# Single replacements in an antibody Fv against serine-protein kinase RsbW

Target, serine-protein kinase RsbW: MLRIERIHLLSRADMLKPLRKFMRQLAKKQGCSEENIECLVMAINEACMNVIQHAYNNKNNEEIIVEFYKQKNELIIKVIDFANCVDISQIKSRDLKEIRPGGLGVHIINEVMDSVEYKHGLNEKGNVLEMRKQLNKCVSDS

Starting Fv: VH: QVQLVQSGAEVKKPGASVKVSCKAFGYSPLLYTMHWVRQAPGQGLEWVGWIDDDDGETNYAQKFQGRVTMTRDTSISTAYMELSRLRSDDTAVYYCARQAVFNPDYMIWGQGTMVTVSS VL: DIQMTQSPSSVSASVGDRVTIACRASESIDPNLNWYQQRPGKAPQLLIFAANKLKSGVPSRFSGSGSGTDFTLTINSLQPEDFATYYCQQNSNDTWTFGGGTKLEIK

Co-folded model of the target and the binder:
Amino acid sequence: MLRIERIHLLSRADMLKPLRKFMRQLAKKQGCSEENIECLVMAINEACMNVIQHAYNNKNNEEIIVEFYKQKNELIIKVIDFANCVDISQIKSRDLKEIRPGGLGVHIINEVMDSVEYKHGLNEKGNVLEMRKQLNKCVSDS
Amino acid sequence: QVQLVQSGAEVKKPGASVKVSCKAFGYSPLLYTMHWVRQAPGQGLEWVGWIDDDDGETNYAQKFQGRVTMTRDTSISTAYMELSRLRSDDTAVYYCARQAVFNPDYMIWGQGTMVTVSS
Amino acid sequence: DIQMTQSPSSVSASVGDRVTIACRASESIDPNLNWYQQRPGKAPQLLIFAANKLKSGVPSRFSGSGSGTDFTLTINSLQPEDFATYYCQQNSNDTWTFGGGTKLEIK
């Protein structure tokens, strides 16, 4: 598994437009189809928006790390935050059960990515969202 | 690692134009912005503007609007700043500076280009 | 347009001293404030970004603080190589504005 990029963002909503632009560039360089590019853009936007809004409660000077890996024909994206795990667990459990998936973006991420896994950082600090997408997969009904 | 190498010193007469180049060496796939900053002899730093490496969008300081044009040629990794209708108070060292959009720790400066405007 | 006021314009200090440099913005720019060091005849070098974050490789005797409109660069235990000119710079609203600079001279 080869890391191809690692970026750092401040936890600000105005970083999402540059982030979408970067995702398009990276995906295009990796030979992704236009359909896969749009899936990746939607997923990364929603993932980082969720960190800003729910992990960091719209604080604007926290750090988000995004790492990009390639393994054969699979692109792997890790979205890393340093929020308190207790706050995230409480929000995820309640919001997911009572809110339609589209409202939190979790439904969008799961719909456009081939796999989605949530992990916790060491010492109960931080969270890692790992998303995977096959690059040679044809999109038909997704 | 990236290095920025600027074109050599220029001597110009008032009313002329100057075009300074800034060539990037080394690999960086990051989204970044090329800024131009000038410094008159014995004076502070003054921002001229930026150009987006990806789409060529520009933003110029109000003082230079109408006199400055920034361009780039992505095939040779080179950015350009052209300043027209030169005056003696445009005499300065002109720097290019490359800022990564997402890695604010990552900033590289060129060595500077002296532009002298005299009759 | 965001104005940046930097003070003092010059400081005389000795090796080992603690120096503070102030920077004020005409409107809130938090956290979009950088600090630079410039030695004579050289390009500026980034020291601090996002108000209080130290650039990799910069000695820990440099620190940044402040928020809103008021920011401070602190240099603890000055070394001979620290005698230079220092600039603050806002990078809010897709523009850059530099302060007027502070020349740090050996007493």

All structures and effects on binding described here were computed by a structure prediction model, not measured in a laboratory.

## Variant 1: H:Phe102Trp

H:Phe102 in CDR-H3 was replaced with tryptophan (H: and L: mark the binder's heavy and light chains, target residues have no prefix, and each chain is numbered sequentially). The phenylalanine sat between the target's strand residues Ile7 and Leu9 and its helix residues Met15, Pro18, Leu19 and Phe22, and shared a backbone hydrogen bond with His8.

Relative to the starting Fv, the replacement made a far poorer predicted binder. The variant could not be placed reliably on the target, perhaps because the indole was too bulky for this hydrophobic pocket. The starting Fv remained the template, the best design so far and the one on which the next variant was built.

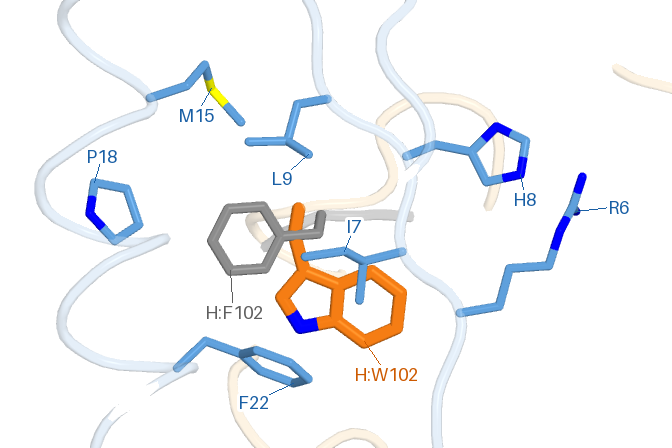
H:Phe102Trp, with the old side chain in gray, the new one in orange, and target residues including Ile7, Pro18 and Phe22 in blue. Throughout, dashed lines are the polar contacts of just the one model drawn; some don't hold up in repeat predictions, and the text doesn't count them.

## Variant 2: H:Phe102Arg

Arginine, long and positively charged, took the place of the same phenylalanine between strand and helix. With it present, the binder's hold was predicted to loosen sharply, and the template was kept. No dependable binding geometry emerged. Burying a charge among nonpolar side chains is costly, which was the likely problem.

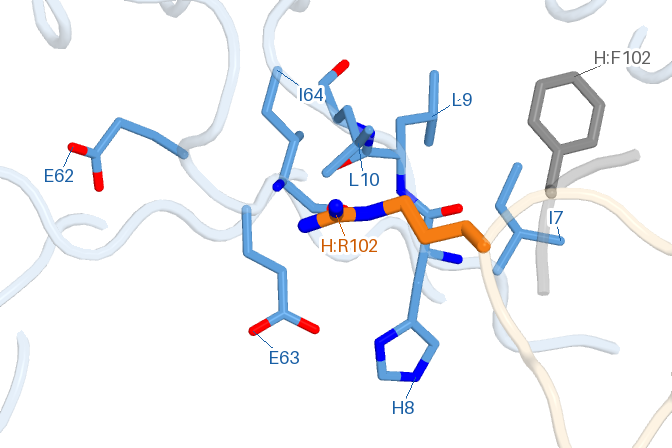
H:Phe102Arg laid onto the template's pose, with target residues including Ile7, Leu9, Glu62 and Glu63.

## Variant 3: H:Phe102Gln

Neutral, flexible glutamine replaced the ring that lay against Ile7, Leu19 and their neighbors. The binder bearing it fell far short of the template in the prediction and was set aside. Its position on the target was uncertain. Removing the charge was apparently not enough, since an amide also gives up favorable bonds to water when buried.

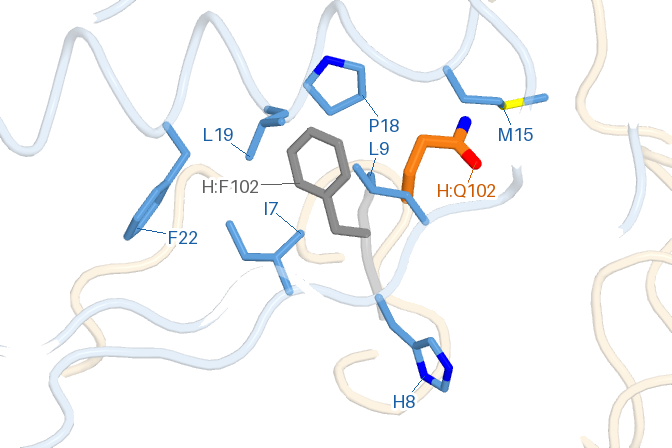
H:Phe102Gln among target residues including Ile7, Met15, Leu19 and Phe22.

## Variant 4: H:Leu31His

H:Leu31 in CDR-H1, which rested on Phe22 of the target's helix, became histidine. Compared with the template, this gave a much weaker predicted binder, and leucine stayed. The modelled complex was too uncertain to show new contacts. Plausibly, a rigid, polar imidazole covered Phe22 less well than an aliphatic side chain.

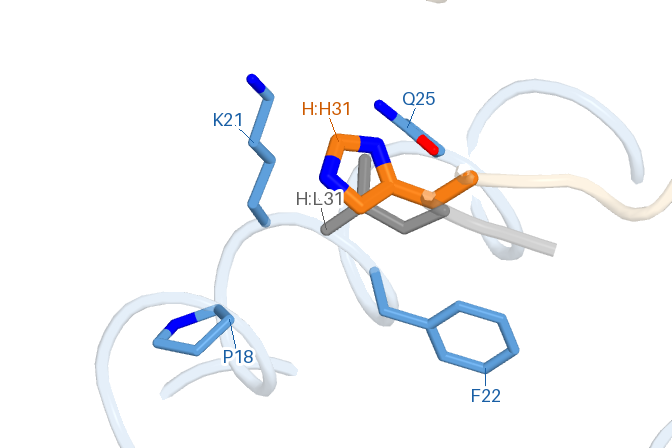
H:Leu31His beside the target's Pro18, Lys21, Phe22 and Gln25.

## Variant 5: H:Asp54Leu

Leucine replaced H:Asp54 in CDR-H2, which lay against Lys21, formed a salt bridge with it and hydrogen-bonded to Gln25. With this replacement, the binder's grip was expected to hold about steady, so the template did not change.

Leucine made nonpolar contact with Lys21 and Gln25, while H:Glu57 picked up a salt bridge to Lys21. With several acidic residues around one lysine, the loss of one could apparently be made up by another.

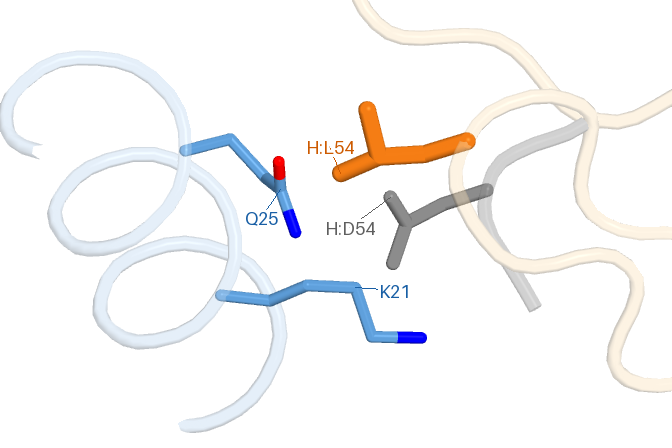
H:Asp54Leu with the target's Lys21 and Gln25.

## Variant 6: H:Asn103Val

H:Asn103 in CDR-H3, which only grazed the strand residues Arg6, Ile7 and His8, became valine. The binder bearing it was predicted to underperform the template by a wide margin, and asparagine was retained.

No trustworthy arrangement of the complex was found, and the sparse original contacts did not explain so large a loss. Asparagine may have supported a loop shape that β-branched valine could not adopt.

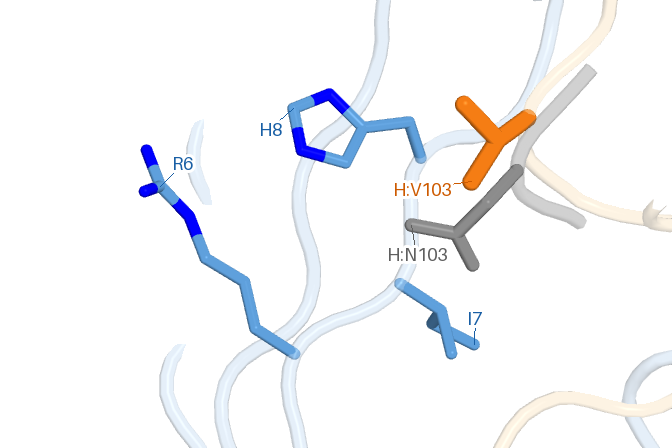
H:Asn103Val alongside the target's Arg6, Ile7 and His8.

## Variant 7: H:Phe102Leu

Leucine replaced the phenylalanine in the pocket lined by Ile7, Leu9, Met15, Pro18, Leu19 and Phe22. Relative to the template, this made a better predicted binder, which became the new template.

Leucine nestled against Ile7, Pro18, Leu19 and Phe22 but no longer against Leu9 or Met15. Elsewhere, the backbone of L:Ala50 gained a hydrogen bond to Asn61, L:Lys53 met Glu63, and H:Asp55 lost its salt bridge to Lys21. A smaller side chain that was still hydrophobic may have let the whole Fv settle more favorably.

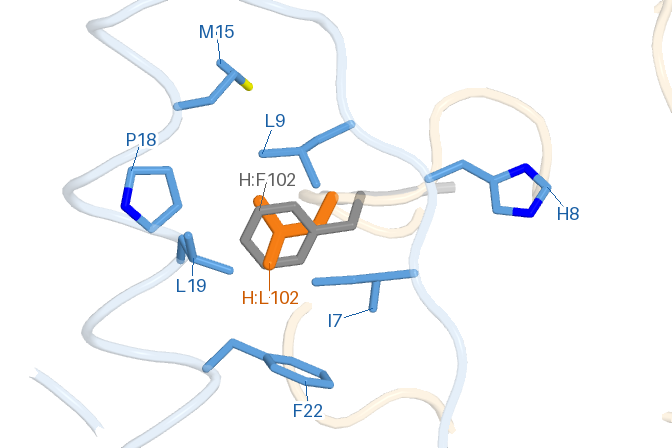
H:Phe102Leu with target residues including Ile7, Pro18, Leu19 and Phe22.

## Variant 8: H:Leu102Tyr

The new leucine, in contact with Ile7, Pro18, Leu19 and Phe22, was exchanged for tyrosine. With tyrosine present, the modelled hold loosened, and leucine was carried forward.

Tyrosine reached Leu9 and Met15 as well and hydrogen-bonded to the backbone of Met15, Pro18 and Leu19. The H:Asp55 salt bridge to Lys21 also returned. These additions probably failed to repay the cost of fitting a larger ring and a hydroxyl into the pocket, a reminder that more contacts need not mean a better design.

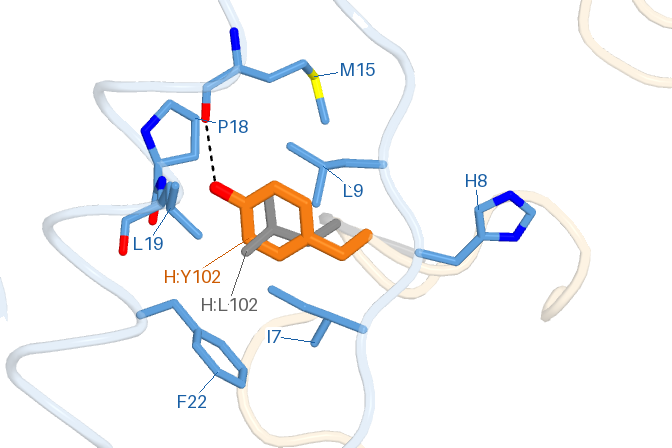
H:Leu102Tyr with target residues including Leu9, Met15, Pro18 and Leu19.

## Variant 9: H:Asp55Gln

H:Asp55 in CDR-H2, by now only brushing Lys21, became glutamine. The binder bearing it performed like the template in the prediction and was not adopted. Glutamine found no lasting partner on the target, suggesting that the charge at this position had been contributing little.

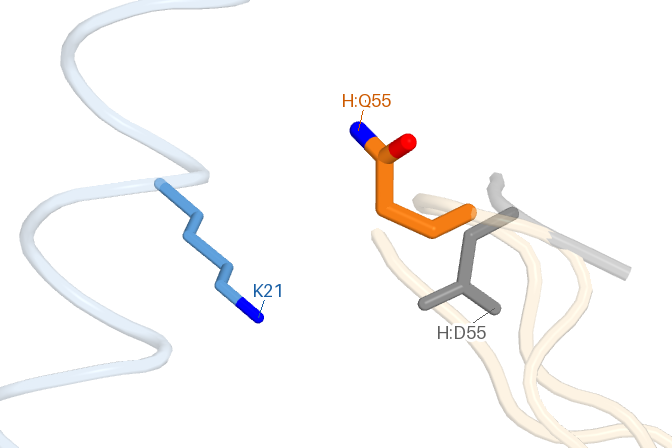
H:Asp55Gln and the target's Lys21.

## Variant 10: H:Leu31Met

Methionine replaced H:Leu31, which in this template leaned on both Lys21 and Phe22. The result was a predicted binder equivalent to the template, so leucine remained.

Methionine kept both contacts and extended to Gln25, while H:Val101 lost its contact with Pro18. Gain and loss may have cancelled. Taken with the histidine variant, this pointed to a preference for flexible, nonpolar side chains here.

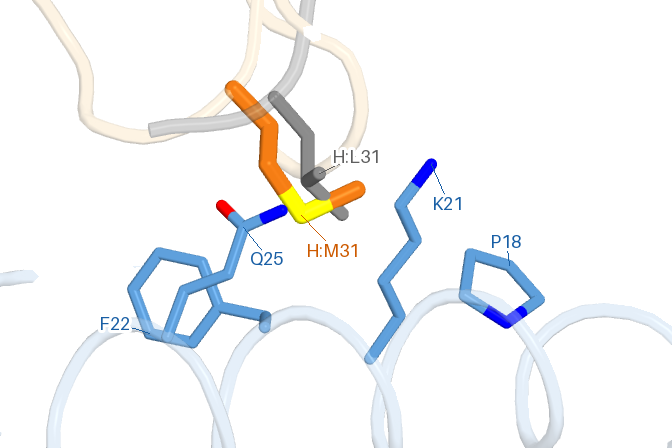
H:Leu31Met beside the target's Pro18, Lys21, Phe22 and Gln25.

## Variant 11: L:Pro31Tyr

L:Pro31 in CDR-L1, which sat against Asn61 in a target loop, became tyrosine. With this replacement, the binder's hold was predicted to tighten greatly, and the variant became the template.

Tyrosine lay against the same Asn61, so no new partner accounted for the size of the gain. Its broad ring may have covered the asparagine more fully, or removing proline may have freed CDR-L1 to fit the target. This variant could not separate those explanations.

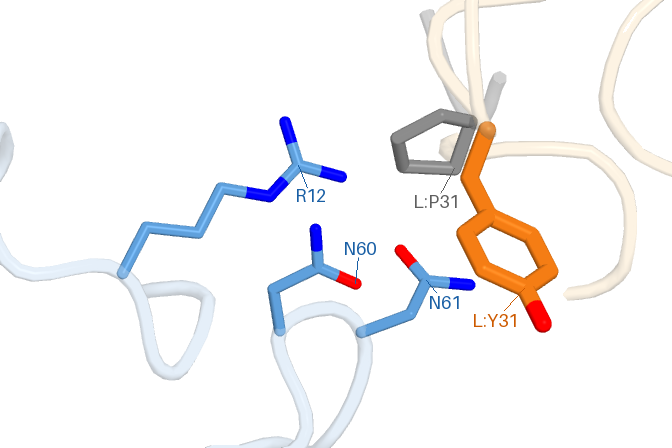
L:Pro31Tyr with the target's Arg12, Asn60 and Asn61.

## Variant 12: H:Tyr27Glu

Glutamate replaced H:Tyr27 in CDR-H1, which had made only glancing contact with Lys29 on the helix. The binder bearing it matched the template in computed binding, and tyrosine stayed. Glutamate formed no persistent contact, not even with the lysine. Opposite charges on an exposed edge often stay solvated instead of pairing, as may have happened here.

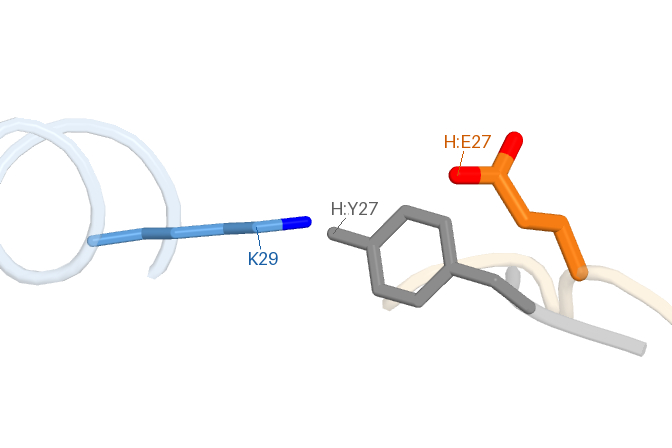
H:Tyr27Glu and the target's Lys29.

## Variant 13: L:Asn32Ser

L:Asn32 in CDR-L1, hydrogen-bonded to the loop residue Arg12, was shortened to serine. Relative to the template, this made an equally good predicted binder and was not carried forward. Serine also hydrogen-bonded to Arg12, so either small polar residue seemed able to fill the role.

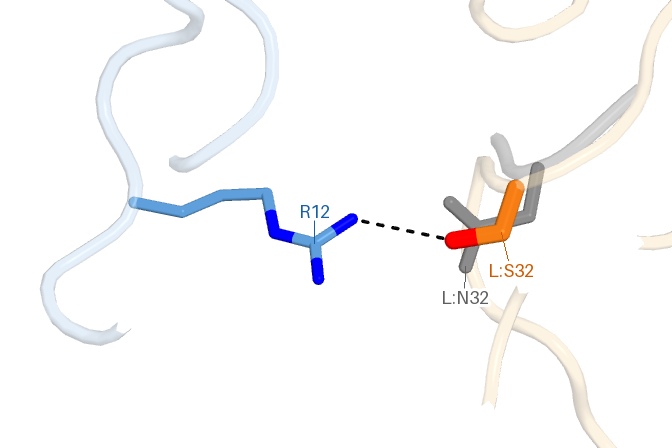
L:Asn32Ser and the target's Arg12.

## Variant 14: H:Tyr27His

H:Tyr27, at the fringe of the interface near Lys29, became histidine. With histidine present, the hold was expected to stay about the same, and the template stood. The imidazole only skimmed Glu5. Like glutamate, it probably engaged the target too little to matter.

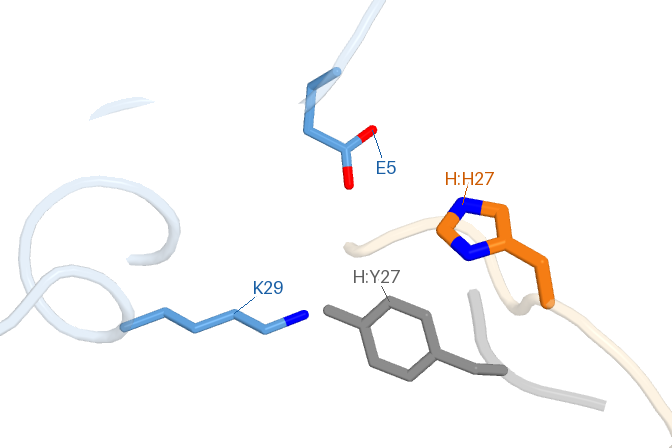
H:Tyr27His with the target's Glu5 and Lys29.

## Variant 15: H:Asp105Glu

H:Asp105 in CDR-H3, in faint contact with His8, was lengthened to glutamate. The binder bearing it was modelled as performing like the template, so aspartate was kept. Contact with His8 remained faint, and the added methylene apparently brought the charge to no useful new position.

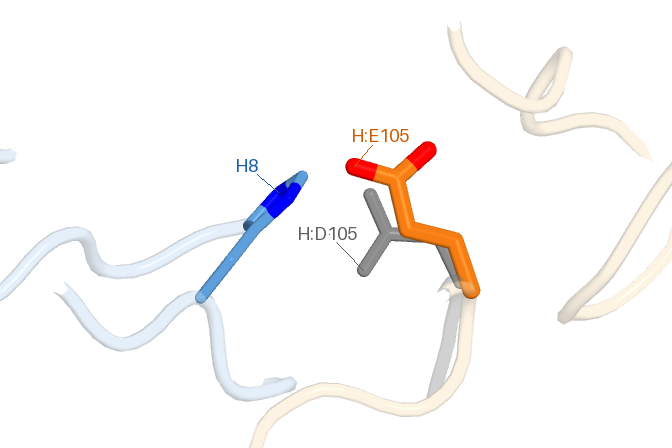
H:Asp105Glu and the target's His8.

## Variant 16: H:Pro29Leu

H:Pro29 in CDR-H1, which had no consistent contact with the target, became leucine. Compared with the template, this made a better predicted binder, and the replacement was kept.

Leucine lay against the target's Lys29, while a backbone hydrogen bond between H:Leu102 and His8 was lost. Lysine's long hydrocarbon stem can serve as a nonpolar surface, and covering it may have outweighed that loss. A looser backbone without proline could also have helped.

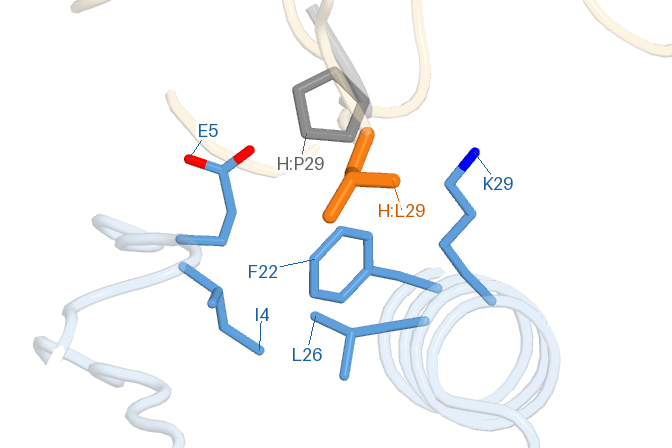
H:Pro29Leu with target residues including Phe22, Leu26 and Lys29.

## The resulting design

The best design combined H:Phe102Leu, L:Pro31Tyr and H:Pro29Leu. It was predicted to bind far better than the starting Fv, with a confidently modelled interface.

Final Fv: VH: QVQLVQSGAEVKKPGASVKVSCKAFGYSLLLYTMHWVRQAPGQGLEWVGWIDDDDGETNYAQKFQGRVTMTRDTSISTAYMELSRLRSDDTAVYYCARQAVLNPDYMIWGQGTMVTVSS VL: DIQMTQSPSSVSASVGDRVTIACRASESIDYNLNWYQQRPGKAPQLLIFAANKLKSGVPSRFSGSGSGTDFTLTINSLQPEDFATYYCQQNSNDTWTFGGGTKLEIK

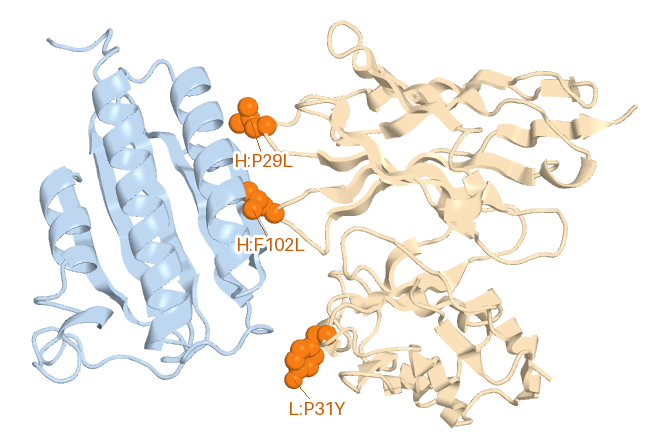
The whole final complex, with the target in pale blue, the binder in pale orange and the side chains that differ from the start as orange spheres.

## What the predictions favored against RsbW

At the center, the predictions favored a compact hydrophobic side chain at H:102, between the target's strand and helix. Leucine did better than phenylalanine or tyrosine. Next door, H:Asn103 was worth keeping, and in the final model it hydrogen-bonded to the backbone of Arg6 and lay against Ile7 and His8.

Along the helix, they favored flexible nonpolar residues: leucine or methionine at H:31 over Phe22, and leucine at H:29 against Lys29. In the light chain, tyrosine at L:31 against Asn61 gave the largest predicted gain. The surrounding polar positions, H:27, H:54, H:55, H:105 and L:32, tolerated the replacements tried but gained nothing from them.

The predictions argued most strongly against an oversized, charged or strongly polar side chain at H:102, histidine at H:31 and valine at H:103.